A minibinder against a Listeria methyltransferase

The starting design was a 64-residue minibinder that laid two helices against methylated-DNA--[protein]-cysteine S-methyltransferase from Listeria, a DNA repair protein. All structures and outcomes here were computed, and none was tested by experiment.

Target sequence: MIEYDEFGPARLFFAVREDKLIFVSGCECGEKELQDWLAKHFPAEQTVRVELPVFREWLRAYFAGEKVGIPPYGLTGTAFQKQVWEALFEVHRGETISYTALAEKIGKKSAVRAVASAVGKNPLLIVCPCHRIIGKNGTLHGYRGGLAMKKRLLELEQSN

Starting design: MSEKERIVKEKLEEKESYRKRTLERIKEVRKSGKPDAKELVKRLKRRLKSYERYIPESIKRVLQ

Predicted starting complex, target first:
Amino acid sequence: MIEYDEFGPARLFFAVREDKLIFVSGCECGEKELQDWLAKHFPAEQTVRVELPVFREWLRAYFAGEKVGIPPYGLTGTAFQKQVWEALFEVHRGETISYTALAEKIGKKSAVRAVASAVGKNPLLIVCPCHRIIGKNGTLHGYRGGLAMKKRLLELEQSN
Amino acid sequence: MSEKERIVKEKLEEKESYRKRTLERIKEVRKSGKPDAKELVKRLKRRLKSYERYIPESIKRVLQ
Repeated sequence: MIEYDEFGPARLFFAVREDKLIFVSGCECGEKELQDWLAKHFPAEQTVRVELPVFREWLRAYFAGEKVGIPPYGLTGTAFQKQVWEALFEVHRGETISYTALAEKIGKKSAVRAVASAVGKNPLLIVCPCHRIIGKNGTLHGYRGGLAMKKRLLELEQSN
Repeated sequence: MSEKERIVKEKLEEKESYRKRTLERIKEVRKSGKPDAKELVKRLKRRLKSYERYIPESIKRVLQ
């Protein structure tokens, strides 16, 4: 059984499996995005909407500028994708690095486009901080939650 | 009242509100007759107990 909930007003949806966070949506289209993702990756699992107050509090604290840890999480993806996503946790609040620097960090300097593709498929928006990866010239490029959301997260992290 | 005391009071009120809503949901799920009702009630009860014991980091500093 997969449990899922909403955090508003941003309308972020998120899912928990075996007491681990497995998906965080973008803003404004979150429920459809979450349901489509669950249907693809866990088609046989029963899903239920419940209140998940611990992660709601994590999100509240994050948006309030409070220091937050990394909640228990589970990654769904290929070994390469997981390698990229695990490295994102090392990029701290208020920091940004380039896609090239991320690829170098994991020993994949020759595969920057593949690294960028994996960054774009990050299942755990905000928690796994793919919004902190930008182009060398400051260009945002892309974000699964949309560039408006990426810009807002970067602005929040700079002001705190 | 200090800012820390206000934060603690607000969190206790949130826990009580969550408890009330969750108990009401348990009653509704039991009445629904749905095939998954027993499993969902079990999870809601576990979640209620787990959150009752949860202490946010901001509160830990005040209580210790």

From the binder's first helix, K11 and R21 formed salt bridges with the target's E57 and E51, while Y18 rested against its E51 and P53. From the second, R43, R46 and R47 engaged the target's acidic E3 and D19, and Y51, Y54 and P56 lay along the target helix bearing P53, V54 and E57. A script chose the mutations, and each variant was built from and compared with the running best, initially this design.

With E39->R + Y51->V applied, predicted binding was greatly reduced. E39 had touched the target's M1 and Y51 its P53, but the variant could not be placed with confidence. Valine may have been too short to replace the ring, though the charge reversal could also have mattered.

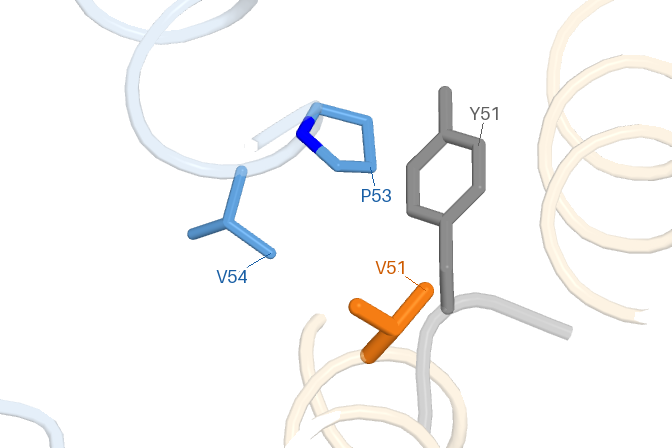
Y51->V near the target's P53 and V54, with the old side chain gray, the new one orange and target residues blue. In every panel, a dashed line is a polar contact in that particular model; the discussion ignores those that don't recur across predictions.

Introducing D36->W + L40->I + R47->I + Y51->Q gave a steep decline in predicted binding, with no reliable pose. The original residues had met the target at Q46, V48, the E3/D19 pair and P53, respectively. Isoleucine could not reproduce R47's salt bridges, one of several plausible causes.

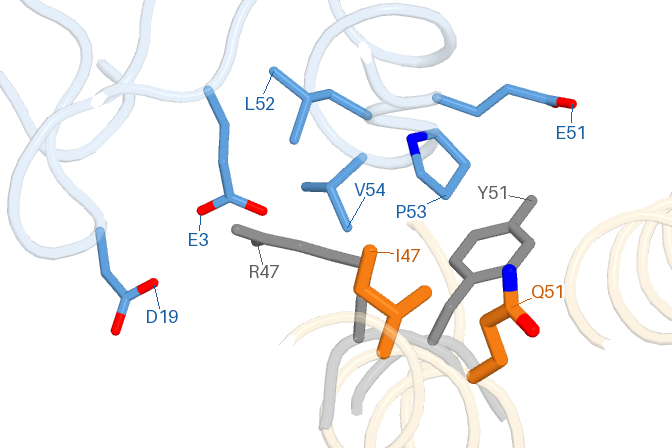
R47->I and Y51->Q, laid onto the earlier pose, near the target's E3, D19 and P53.

The mutations P56->A + K60->P greatly weakened the modelled interaction and left the binder's position uncertain. P56 had leaned on the target's E57, whereas K60 had no lasting contact. Proline lacks the backbone hydrogen that a helix needs, so placing it at 60 may have distorted the second helix.

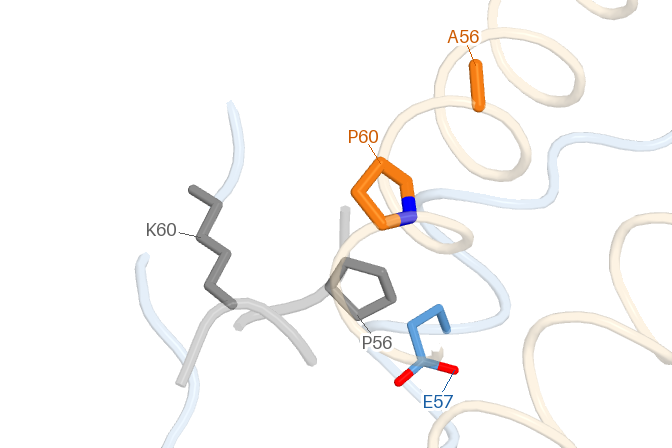
P56->A and K60->P, laid onto the earlier pose, with the target's E57.

With R21->Y + R25->H + L44->I + R46->D, expected binding fell sharply, and no dependable complex emerged. The arginines had paired with the target's E51, R49 backbone and D19, respectively, and L44 had touched its V50. Aspartate at 46 would have faced another acid, probably compounding the loss of positive charge.

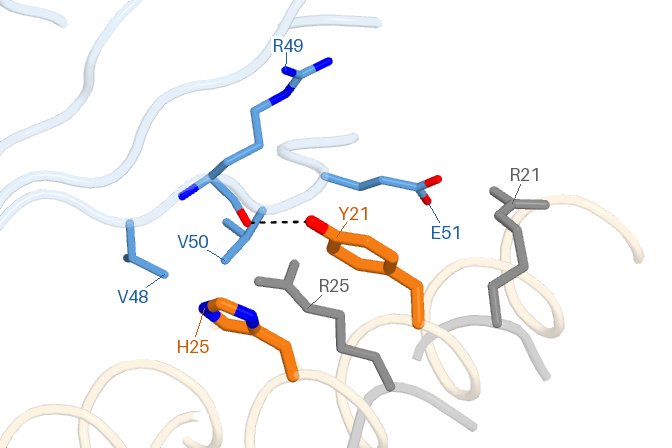
R21->Y and R25->H near the target's R49 and E51.

Introducing Y18->W + L44->I brought a large drop in predicted binding and an unresolved pose. Both mutations kept the general character of residues that had met the target, Y18 at E51 and P53 and L44 at V50. Shape may therefore have mattered, since tryptophan is bulkier and isoleucine branches closer to the backbone.

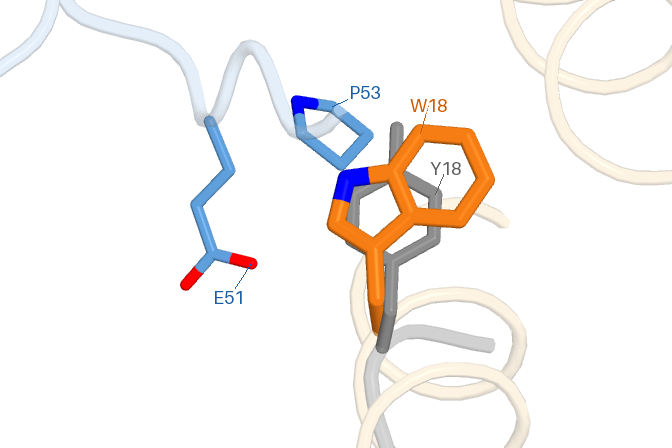
Y18->W beside the target's E51 and P53.

The combination R21->Y + L44->F + R47->F + Y51->I made the computed interaction much weaker, with no trustworthy placement. It removed the side chains that had bridged to the target's E51, E3 and D19 and reshaped those facing its V50 and P53. Added hydrophobic bulk was presumably a poor substitute for charge pairing.

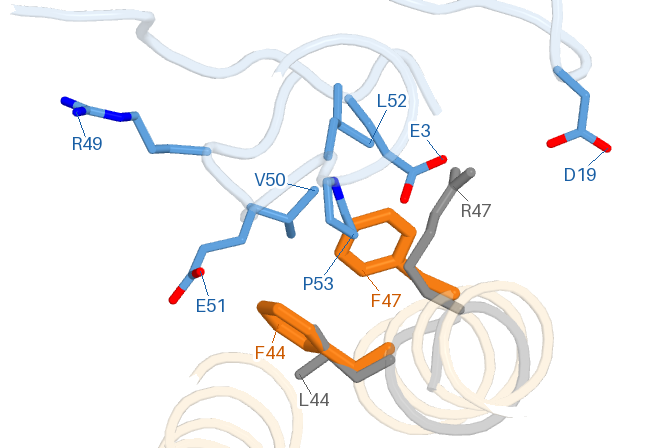
R47->F and L44->F, laid onto the earlier pose, near the target's E3, D19 and V50.

With R21->K + D36->M + R43->H + Y54->W applied, predicted binding was heavily reduced and the pose became uncertain. Lysine kept the charge that had faced the target's E51, but short, mostly neutral histidine was unlikely to preserve R43's bridge to its E3. The hydrogen bond from D36 to the target's Q46 and the fit of Y54 against its V54 and E57 were also at stake.

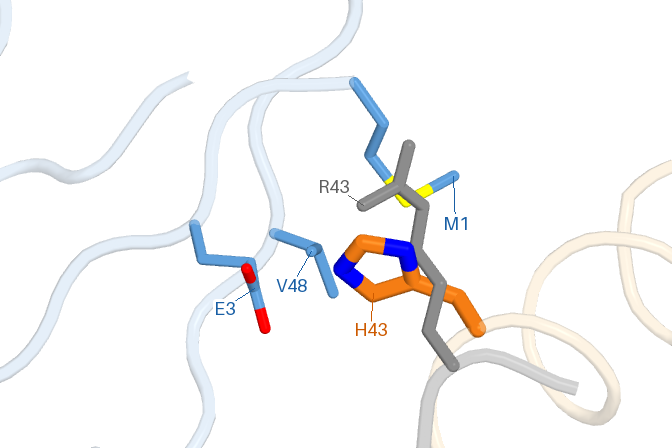
R43->H near the target's M1, E3 and V48.

Introducing E39->D + L40->R produced a decline in predicted binding. The shorter D39 only grazed the target's M1, and R40 merely brushed M1 and V48, where leucine had fitted against V48. A charged side chain probably suited this nonpolar spot less well. The binder's R25 also lost its hydrogen bond to the target, and D36 its close fit against the target's Q46.

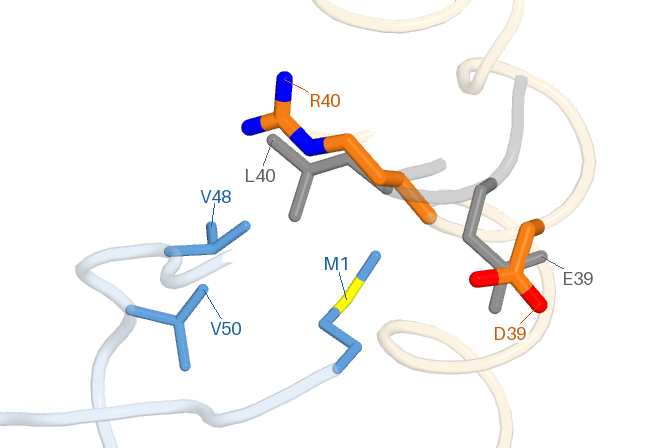
L40->R and E39->D near the target's M1, V48 and V50.

The pair E39->K + R47->P severely weakened the modelled interaction, and the binder found no convincing position. E39 had touched the target's M1, and R47 its E3, D19 and L52. Proline removed the bridging charge and may also have kinked the second helix.

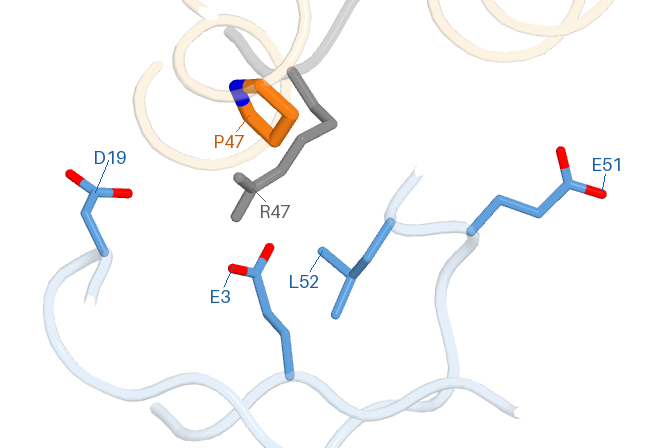
R47->P near the target's E3, D19 and L52.

With E10->Y + P56->A applied, predicted binding was greatly enhanced. E10 had made no stable contact, whereas Y10 lay against the target's R60, an arrangement suited to an aromatic ring and arginine's flat charged group. A56 gave up proline's contact with the target's E57, but may have made the second helix more regular.

The pose shifted, so that the binder's K11 gained a salt bridge to the target's E66, R47 reached its P53, and R21 left the like charge of its R56. The binder's R25 hydrogen bond and D36's close fit were lost. Neither mutation could be credited alone, though alanine at 56 was evidently tolerable without proline at 60. This variant became the running best.

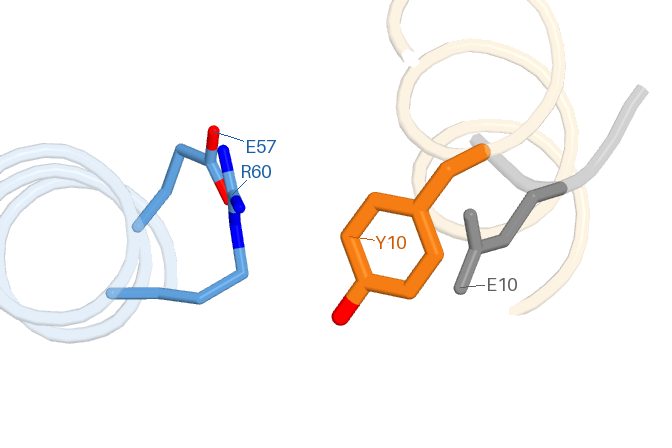
E10->Y with the target's E57 and R60.

Introducing K20->R + E24->A gave no real shift in predicted binding. Neither first-helix position engaged the target consistently before or after, which probably explained the tolerance. The mutations were not kept.

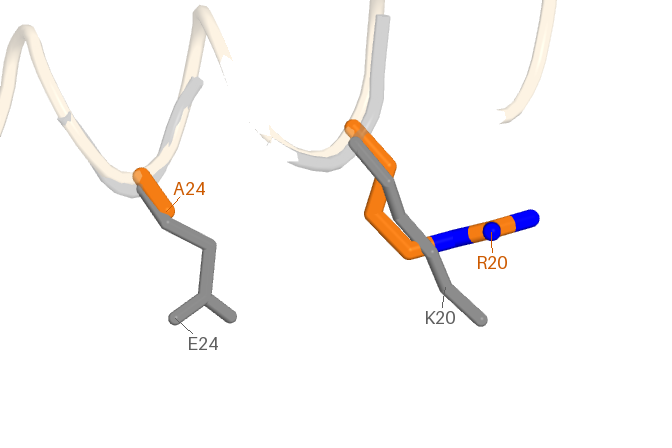
K20->R and E24->A, with no target residue close enough to be drawn.

The mutations K11->A + R47->S greatly weakened the computed interaction and left no credible pose. K11 had bridged to the target's E57 and E66, and R47 to its E3. Small neutral replacements presumably released an anchor on each helix.

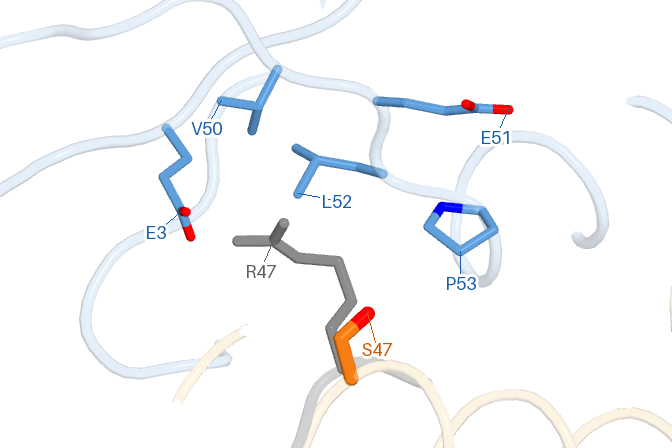
R47->S, laid onto the earlier pose, near the target's E3 and P53.

With K11->R + R43->I + Y51->D + Y54->K, expected binding dropped steeply and the placement was unreliable. Charges replaced the rings covering the target's P53 and V54, a likely mismatch for nonpolar surface. R43's contact with the target's M1 was also at risk, and arginine at 11 may have fitted less easily beside the target's R60.

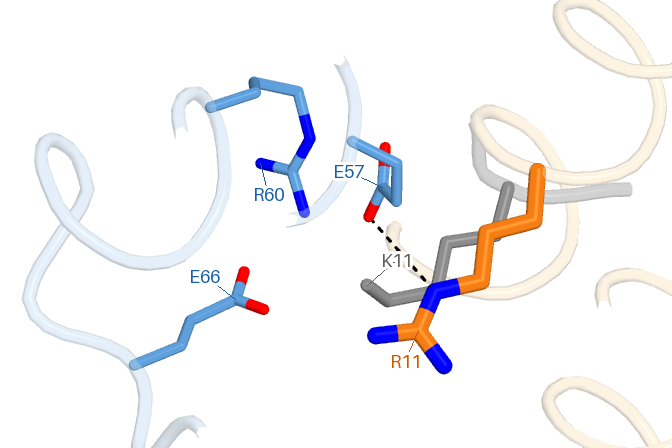
K11->R among the target's E57, R60 and E66.

Introducing Y10->H + I55->L lowered predicted binding. H10 still met the target's R60, and L55 met its E57 as isoleucine had. The smaller ring may have covered the arginine less well, but the contacts did not explain the decline.

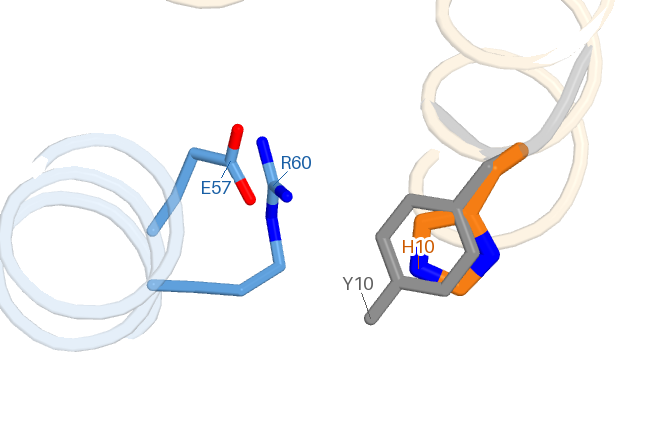
Y10->H beside the target's E57 and R60.

The combination E13->D + L44->A + K49->R + Y51->F strengthened the modelled interaction. Positions 13, 44 and 49 had no persistent target contact before or after. F51 kept tyrosine's hold on the target's P53 and V54 and added E57. Nearby, the binder's Y54 reached the target's W58, R46 settled against its D19, and R47 moved from its P53 to V50. Removing the hydroxyl may have let the ring sit more snugly, although that mutation was not tested alone. All four were carried into the new running best.

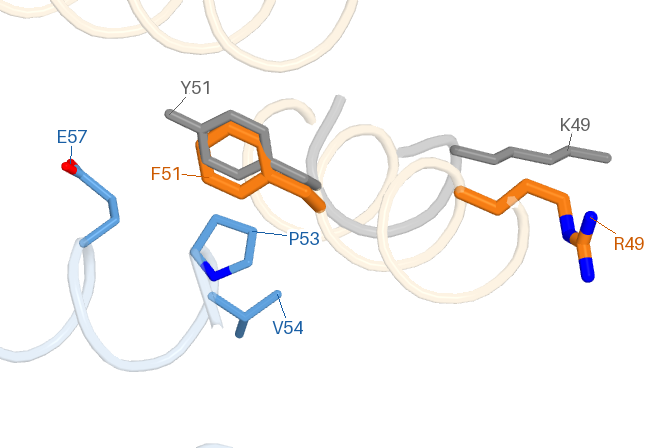
Y51->F and K49->R, with the target's P53, V54 and E57.

With I7->S + R43->K + R47->F + R61->M applied, predicted binding was much reduced. S7 made a hydrogen bond to the target's E66, where isoleucine had rested, and M61 kept arginine's contacts with its K67 and V68. K43 retained the bridge to the target's E3 but lost M1. F47 touched the target's L52 instead of V50 and could not bridge to E3, while R46 slipped off D19. The looser grip around these acids was a likely contributor.

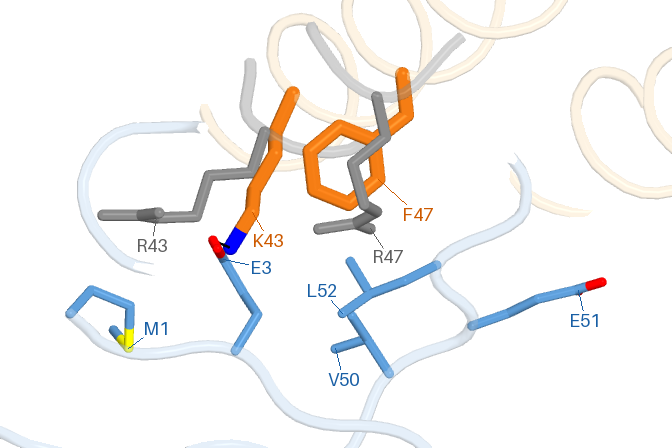
R47->F and R43->K near the target's M1, E3 and L52.

Introducing K11->R + R43->P + F51->R + I55->T caused a large fall in predicted binding, without a dependable pose. Proline threatened the second helix and removed a bridge to the target's E3, while arginine at 51 brought charge to its nonpolar P53 and V54. Either could have outweighed the changes at 11 and 55, both near the target's E57.

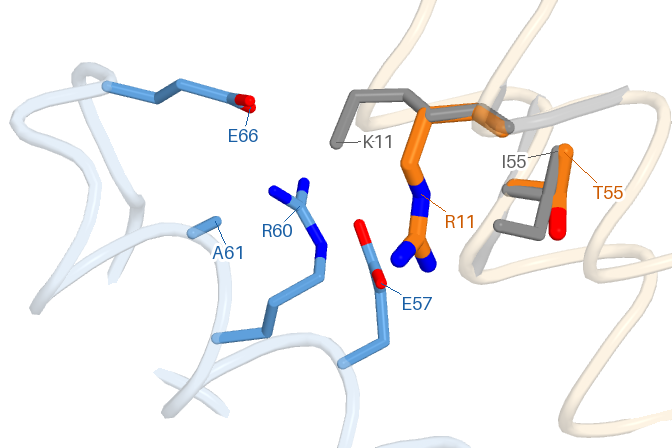
K11->R and I55->T, laid onto the earlier pose, near the target's E57, R60 and E66.

The pair Y10->E + R43->K weakened the computed interaction. Despite its opposite charge, E10 hardly reached the target's R60, and K43 again kept the bridge to its E3 while losing M1. The binder's R46, R47 and Y54 left the target's D19, V50 and W58, and its E14 approached the like-charged target E51. New contacts from R47 and I55 apparently did not compensate, suggesting that surface coverage mattered as well as charge.

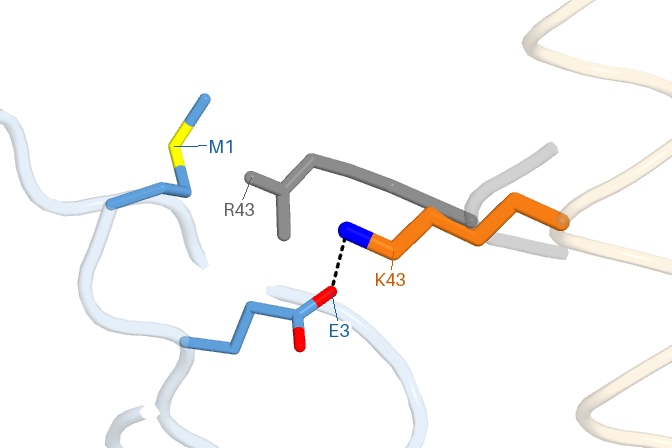
R43->K beside the target's M1 and E3.

With I7->R + Y18->I applied, predicted binding was greatly reduced. R7 kept the contact with the target's E66 and added a salt bridge, but I18 touched only its P53, losing E51, and the binder's R61 left the target's V68. The extra charge pair may have been worth less than the lost coverage.

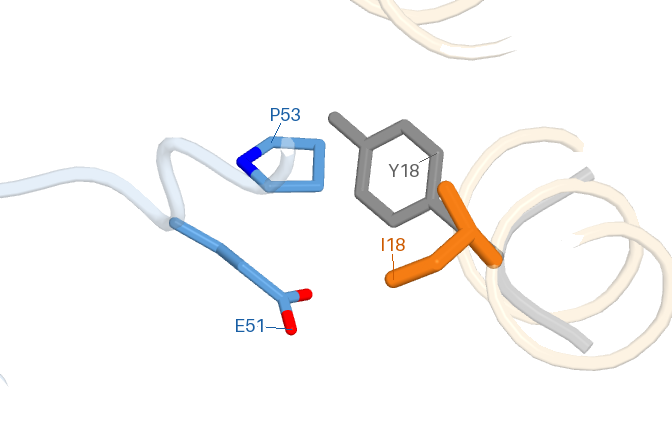
Y18->I beside the target's E51 and P53.

The best design overall carried E10->Y + E13->D + L44->A + K49->R + Y51->F + P56->A. Its predicted binding was far better than the start's, and its interface was modelled with confidence.

Final design: MSEKERIVKYKLDEKESYRKRTLERIKEVRKSGKPDAKELVKRAKRRLRSFERYIAESIKRVLQ

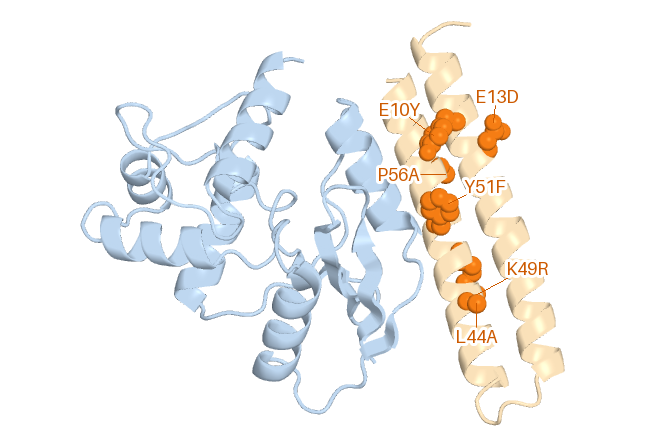
The final complex, with the target pale blue, the binder pale orange and the side chains that differ from the start as orange spheres.

The predictions favored a binder with aromatic rings along the target's helical surface: Y10 against its R60, Y18 against its E51 and P53, and F51 and Y54 across its P53, V54, E57 and W58. Around these they favored long, positive side chains, with K11 bridging to the target's E57 and E66, R21 to its E51, and R43 and R47 to its E3 while also covering M1 and V50. The binder's R46 lay against the target's D19, and I7 and R61 met its E66 to V68 loop.

Because mutations always came in groups, each preference remained an inference. The predictions argued against introducing proline into the second helix, placing charged or nonaromatic residues at binder position 51, replacing Y18, and stripping the positive charge from binder positions 11, 21, 43 and 47.